# Antibody Fv designs against the parkin ubiquitin-like domain

Target, the ubiquitin-like domain of mouse E3 ubiquitin-protein ligase parkin: MIVFVRFNSSYGFPVEVDSDTSILQLKEVVAKRQGVPADQLRVIFAGKELPNHLTVQNCDLEQQSIVHIVQRPRRR

Starting Fv, with heavy (H:) and light (L:) chains each numbered sequentially: VH: QVQLQQSGPRLVRPSQTLSLTCAISGDSVNSEYRQWSWIRQSPSRGLEWLGRTFYFKQWFNYYAVSVKSRITVNPDTSRNQFTLQLNSVTPEDTALYYCARNPGGDDFIPYFAYWGQGTLVTVSS VL: QSALTQPASVSGSPGQSITISCTGTSSDIGGYLGVSWYQQHPDKAPKVLLYDVSKRPSGVSSRFSGSKSGNTASLTISGLQAEDQADYHCSSDADFFGHVFGGGTKLTVL

Predicted complex (target, then binder):
């Protein structure tokens, strides 16, 4: 299925996922595309942050769903 | 250079189907991150986005609510073009019709960067 | 649909700054959707000036700037020039799902 990802903009890009794709795997795809650490990414859908262990099937993501991804650098 | 060349009839009778073609040079209709749109302009309604098609692993189509029941936008990879079909036209569909593409790149940036030359279509008996 | 409200006309003198407003709702301009602005000279297709509220494509003069507050976006043209006399259209982007335009504003440079 195809979901649309917004990252630091009001527009987005499509990502192909399967029903068993985890939120962590989605972060890894976006992290590779954007050249950023995956552990700094947070996935927001329907006003809620999705935890890494959930899958597409388990978090109500559907064909053409829009997810927002934000980068939160770790404090050092 | 990307160019969009429009063709199609300039006069259509009420209740018939309006069909327009946008031929693409300097790009491919199935290139990723391209959105191919139809937009019309009239004195009474201004600019109106009608619909779009784009390719990512499969074809996607989105249409304005006002025309959703009557519109089809079709890509044609073999001819490198995309078409507008608007069914059951009335005089209110009289307008200057444009095809357009977004800027492209590695995102679906949604503004209309490339425009066809425009086709004035009159719907009249 | 003309879902976004623009003034029908504005005017200014060469060298002045003017602002054109574009008012929508919380479902478009007031939400997370992008805002674009287009310039259109007579008998020409529109040309983009701004997208995503305030971003300028390459080749667009820095005299054009944009902002958004609540349900209202604004285009500001500084240092008005005679060639700025044109129609100006705002739009609100709906990602992949649609677009809405404003009714357009005719700018006269006096």
């Amino acid at each position: 299925m195809i979901v649309f990802v917004r990252f630091n903009s009001s527009y987005g890009f499509p990502v192909e996922v399967d029903s068993d794709t985890s939120i962590l795997q989605l972060k890894e795809v976006v992290a590779k595309r954007q050249g950023v650490p995956a552990d700094q990414l947070r996935v927001i859908f329907a006003g809620k942050e999705l935890p890494n262990h959930l899958t597409v099937q388990n978090c109500d993501l559907e064909q053409q769903s829009i997810v927002h991804i934000v980068q939160r650098p770790r404090r050092r | 250079q990307v160019q969009l060349q429009q063709s199609g009839p300039r006069l259509v009778r009420p209740s018939q189907t309006l069909s327009l073609t946008c031929a693409i040079s300097g790009d491919s209709v199935n290139s990723e991150y391209r959105q191919w749109s139809w937009i019309r302009q009239s004195p009474s309604r201004g600019l109106e986005w009608l619909g779009r098609t784009f390719y990512f692993k499969q074809w996607f189509n989105y249409y304005a609510v006002s025309v959703k029941s009557r519109i089809t936008v079709n890509p044609d990879t073999s001819r490198n073009q995309f078409t507008l079909q608007l069914n059951s036209v009335t005089p209110e569909d009289t307008a200057l019709y444009y095809c357009a593409r977004n800027p492209g790149g590695d995102d679906f940036i949604p503004y209309f960067a490339y425009w066809g030359q425009g086709t004035l279509v009159t719907v009249s008996s | 649909q003309s879902a976004l409200t623009q003034p029908a006309s504005v005017s200014g003198s060469p060298g002045q700054s003017i602002t054109i407003s574009c008012t929508g709702t919380s479902s478009d301009i007031g939400g997370y959707l992008g805002v674009s602005w287009y310039q259109q000279h007579p008998d020409k297709a529109p040309k983009v000036l701004l997208y995503d509220v305030s971003k300028r494509p390459s080749g667009v003069s820095s005299r054009f700037s944009g902002s958004k507050s609540g349900n209202t976006a604004s285009l500001t043209i500084s240092g008005l020039q005679a060639e700025d006399q044109a129609d100006y259209h705002c739009s609100s982007d709906a990602d992949f799902f649609g677009h809405v335009f404003g009714g357009g504003t005719k700018l006269t440079v006096l």

All structures, and all gains, losses and ties in binding, were computed rather than measured.

1. H:P110A replaced a CDR-H3 proline that rested against target Y11. The resulting design was predicted to be a tighter binder than the starting Fv and became the baseline. The alanine only grazed target S10, while H:N61 and H:Y62 gained hydrogen bonds to target Q64. Removing the proline ring frees a backbone NH and relaxes the loop, which may have let the Fv settle better.

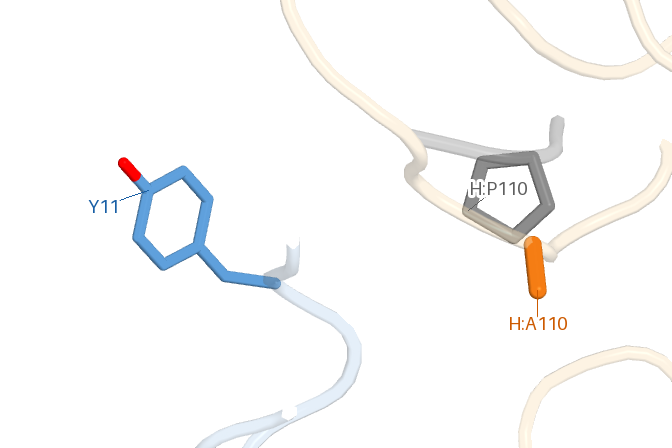
H:P110A beside target Y11, with the old side chain in gray, the new in orange and the target in blue. Each close-up shows one of several predicted models, with close polar atoms joined by dashes; the text counts only contacts that most of the models share.

2. H:I109E/L:F97H changed a CDR-H3 isoleucine that skimmed target S10 and a CDR-L3 phenylalanine that lay against target F4 and I66. This variant was expected to bind far less tightly than the baseline and was dropped. It could not be placed reliably on the target. A polar histidine probably suited the hydrophobic patch poorly, although the new glutamate could also have been responsible.

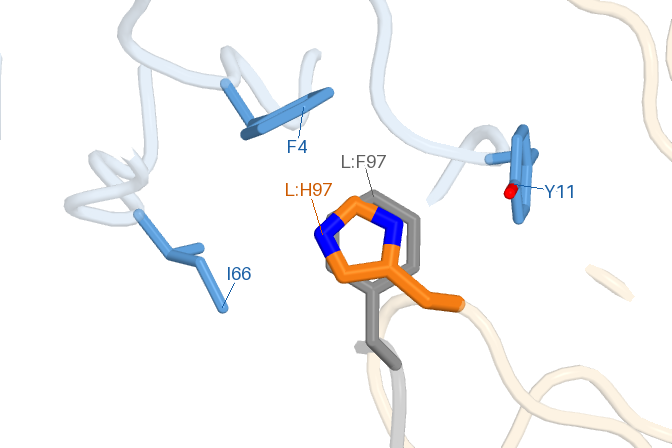
L:F97H with target F4, Y11 and I66.

3. H:D107I/L:D93P removed two aspartates. H:D107 in CDR-H3 leaned on target Y11, while L:D93 in CDR-L3 touched target S10 and held target R6 through a salt bridge and a backbone hydrogen bond. Predicted binding deteriorated, and the baseline stayed. In a shifted pose, the isoleucine just reached target R33 and Q34, and the proline met target Y11. Losing the hold on R6 was a likely cost, since proline has neither a charge nor a backbone NH, but the mutations were not separated.

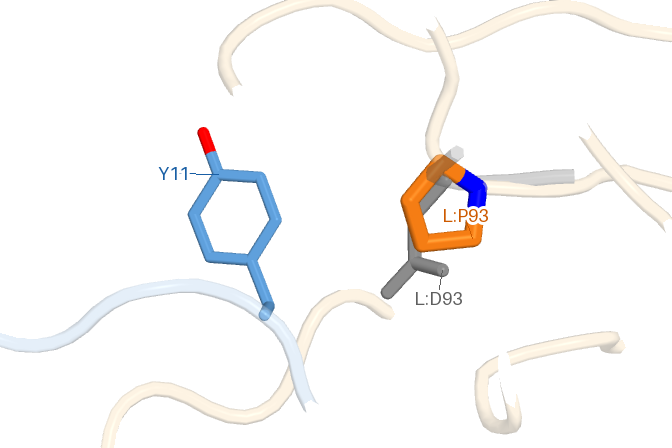
L:D93P near target Y11, with the old binder laid onto the new pose.

4. H:D107G removed the side chain that leaned on target Y11. The result was modelled as about as tight a binder as the baseline and was not kept. Glycine made only glancing contact with target Y11, G12 and R33, while H:F108 gained packing against G12. The aspartate therefore seemed dispensable here.

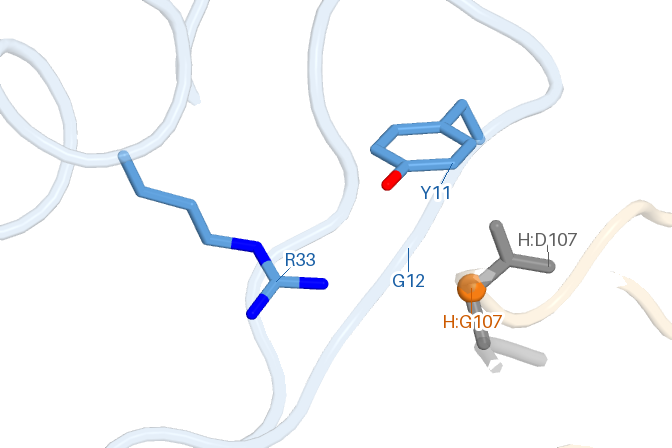
H:D107G with target Y11, G12 and R33.

5. H:F108L altered a CDR-H3 residue that covered target F4 and P14 and shared a backbone hydrogen bond with target G12. Taken alone, this variant was predicted to bind far less tightly than the baseline and was set aside. Leucine touched target F4, G12, F13 and P14, but the backbone bond disappeared, the pose moved, and H:N61 and H:Y62 lost their bonds to target Q64. The broader packing apparently could not make up for those hydrogen bonds.

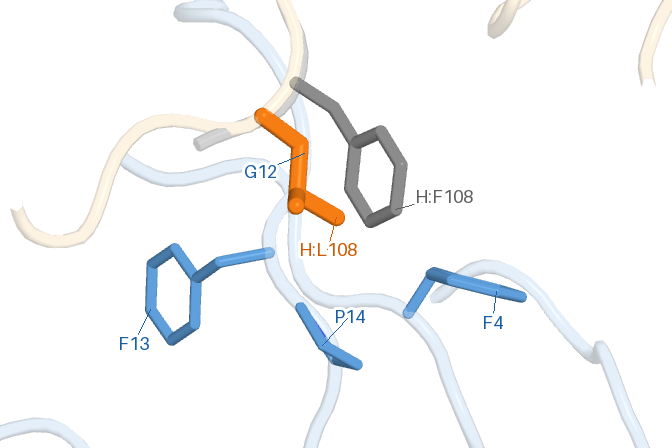
H:F108L with target F4, G12, F13 and P14.

6. H:Q58S shortened a CDR-H2 glutamine that hydrogen-bonded to target Q63. Computed binding deteriorated sharply, so glutamine stayed. Serine still bonded to Q63, and H:D107 gained a salt bridge to target R33, but H:K57, H:Y62 and H:F108 lost contacts with target I2, Q64 and F4, respectively. Making the same bond with a shorter side chain may have displaced the loops, though the contacts did not fully explain so large a loss.

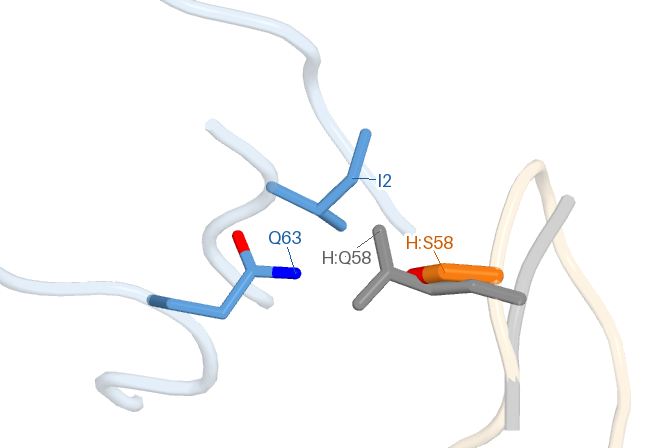
H:Q58S with target I2 and Q63.

7. H:F108L/L:L33D changed the phenylalanine over target F4 and P14 together with a CDR-L1 leucine that lay against target N8 and S9 and bonded to the N8 backbone. The pair gave a tighter predicted binder and became the baseline. L:D33 kept that backbone bond and added another hydrogen bond to N8. H:L108 contacted target F4, G12, F13 and P14, this time retaining its backbone bond to G12. Comparison with design 5 suggested that the aspartate, a natural partner for this polar target loop, steadied a pose in which leucine fitted. L:L33D was not tested alone.

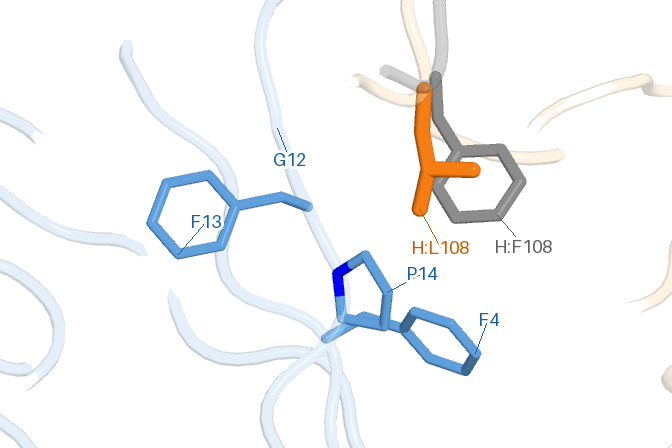
H:F108L, one of the paired mutations, with target F4, G12, F13 and P14.

8. H:I109S replaced an isoleucine that now rested on target Y11. On its own, the variant was expected to bind about as tightly as the baseline and was not adopted. Serine brushed target S10, Y11 and G12, and H:Y62 regained its bond to the target Q64 backbone. The isoleucine's packing was probably either minor or offset elsewhere.

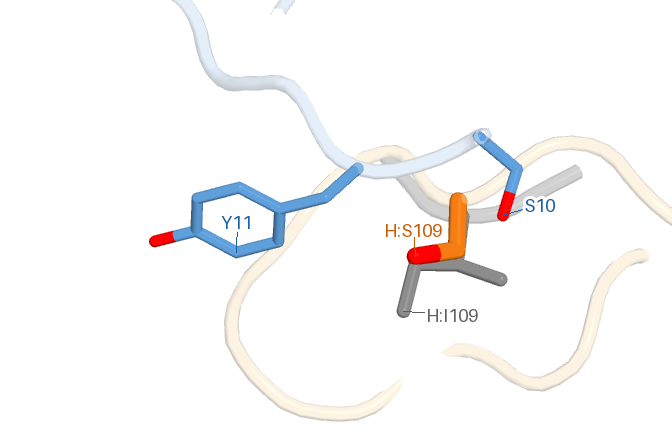
H:I109S with target S10 and Y11.

9. H:F60L/H:D106E changed a CDR-H2 phenylalanine seated on target I2, F4 and Q64, and a CDR-H3 aspartate whose backbone bonded to target R33. Predicted binding improved slightly, making this the baseline. Leucine kept the ring's partners and added target Q63, while glutamate preserved the backbone bond. Nearby, H:R52 bonded to target Q64, H:F54 reached target P14 and H:Q58 reached target I2. The smaller leucine may have let CDR-H2 sit closer, but neither mutation could be credited separately.

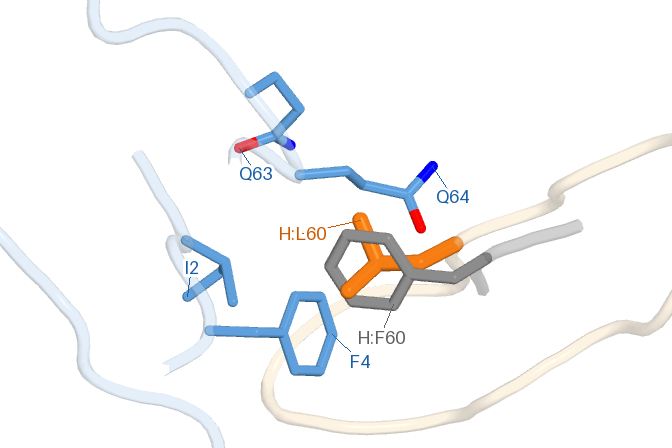
H:F60L with target I2, F4, Q63 and Q64.

10. H:E106D reverted the glutamate whose backbone bonded to target R33. The resulting design was computed to be about as tight a binder as the baseline, and glutamate was retained. Aspartate made the same bond. Because the contact used the binder's main chain, side-chain length probably mattered little.

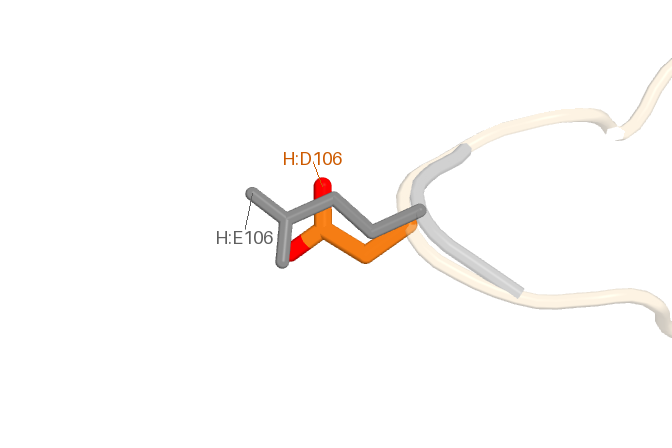
H:E106D, with no target residue close enough to draw.

11. L:G98T added a side chain at a CDR-L3 position with no stable target contact. Taken alone, it was predicted to bind about as tightly as the baseline and was not carried forward. Threonine found no lasting partner either. Elsewhere, L:F96 gained contact with target F4 as H:L60 lost it, and such exchanges seemed to cancel out.

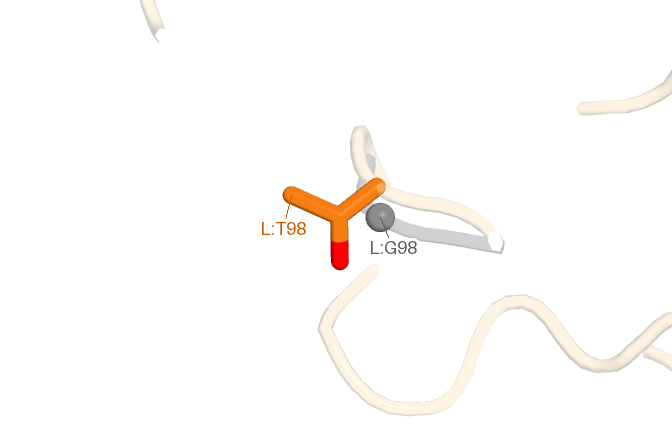
L:G98T, with no target residue near enough to show.

12. L:D33L/L:D93G replaced the aspartate that paired backbones with target N8 and the one that formed a salt bridge and backbone bond with target R6. Modelled binding deteriorated, and both aspartates stayed. Leucine only grazed R6, and glycine had no stable contact. H:L108 and H:A110 also lost their backbone bonds to target G12 and S10. Releasing the light chain's polar anchors may thus have disturbed CDR-H3, although each mutation's share was unresolved.

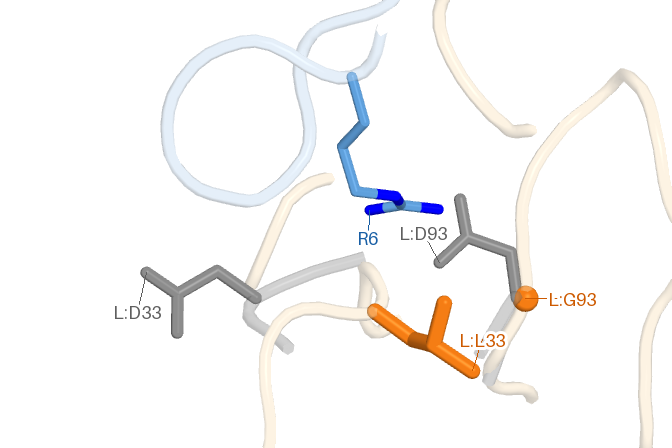
L:D33L/L:D93G near target R6, with the old binder laid onto the new pose.

13. H:L60F/H:L108F restored two phenylalanines. H:L60 had touched target I2, F4, Q63 and Q64, while H:L108 had touched target F4, F13 and P14 and bonded to the G12 backbone. The result was a slightly looser predicted binder than the baseline and was dropped. H:F60 lacked the Q63 contact and H:F108 the F13 contact, although the G12 bond survived. Branched leucines may have followed this surface a little better than flat rings.

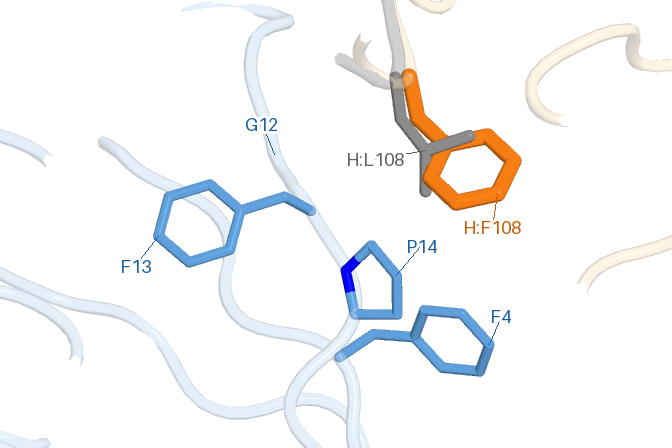
H:L108F with target F4, G12, F13 and P14.

14. H:L60F reverted only the leucine on target I2, F4, Q63 and Q64. By itself, this variant was expected to bind about as tightly as the baseline, which was kept. The ring again missed Q63, and H:Y62 gained a bond to Q64 as H:R52 lost one. Either hydrophobic residue seemed adequate here, suggesting that the small loss in design 13 came from H:L108F or from the combination.

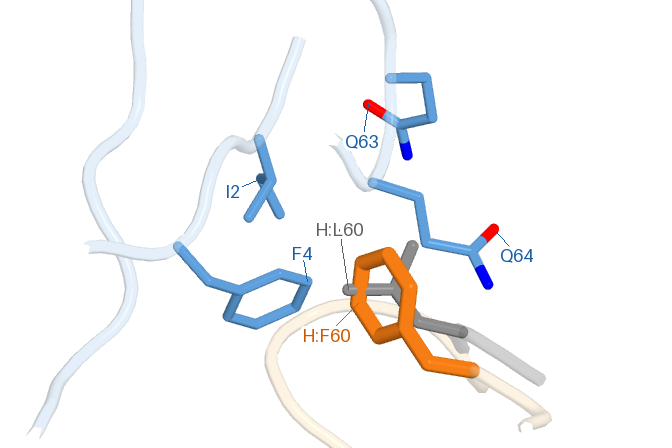
H:L60F with target I2, F4, Q63 and Q64.

15. H:F54V/H:F56M replaced two CDR-H2 rings, the first lying on target F4 and P14 and the second on target I2 and P14. Predicted binding deteriorated greatly, and the baseline stood. No dependable pose emerged, so new contacts could not be assigned. Short valine and flexible methionine probably covered this hydrophobic face poorly, though either mutation might have dominated.

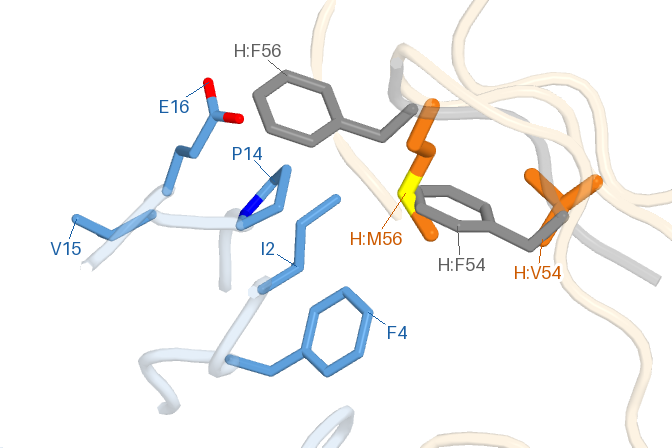
H:F54V/H:F56M with target I2, F4, P14, V15 and E16.

The best overall was design 9, which carried H:F60L/H:D106E/H:F108L/H:P110A/L:L33D. It had a confidently modelled interface and was predicted to bind far more tightly than the starting Fv.

Its sequence: VH: QVQLQQSGPRLVRPSQTLSLTCAISGDSVNSEYRQWSWIRQSPSRGLEWLGRTFYFKQWLNYYAVSVKSRITVNPDTSRNQFTLQLNSVTPEDTALYYCARNPGGEDLIAYFAYWGQGTLVTVSS VL: QSALTQPASVSGSPGQSITISCTGTSSDIGGYDGVSWYQQHPDKAPKVLLYDVSKRPSGVSSRFSGSKSGNTASLTISGLQAEDQADYHCSSDADFFGHVFGGGTKLTVL

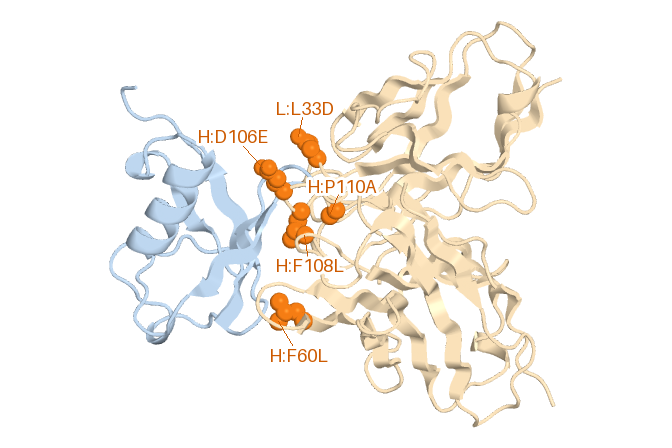
The final complex, with the target in pale blue, the binder in pale orange and side chains that differ from the start as orange spheres.

The predictions favored hydrophobic cover for the strand face formed by target I2, F4, F13, P14 and I66. This came from aromatic rings at H:54, H:56 and L:97, leucine or phenylalanine at H:60, and leucine at H:108, which was favored only alongside L:D33.

Around that face, they favored polar partners: glutamine at H:58 for target Q63, aspartate at L:33 for target N8 and aspartate at L:93 for target R6. Alanine was preferred to proline at H:110, and in the best design H:A110 and H:L108 paired their backbones with target S10 and G12. There was room for either acidic residue at H:106, glycine at H:107, serine at H:109 and threonine at L:98.

The predictions argued against serine at H:58 and against H:F108L alone. They also disfavored replacing H:F54 and H:F56 together, combining a charge at H:109 with histidine at L:97, and both pairs that removed L:D93, though none of those paired designs singled out one residue.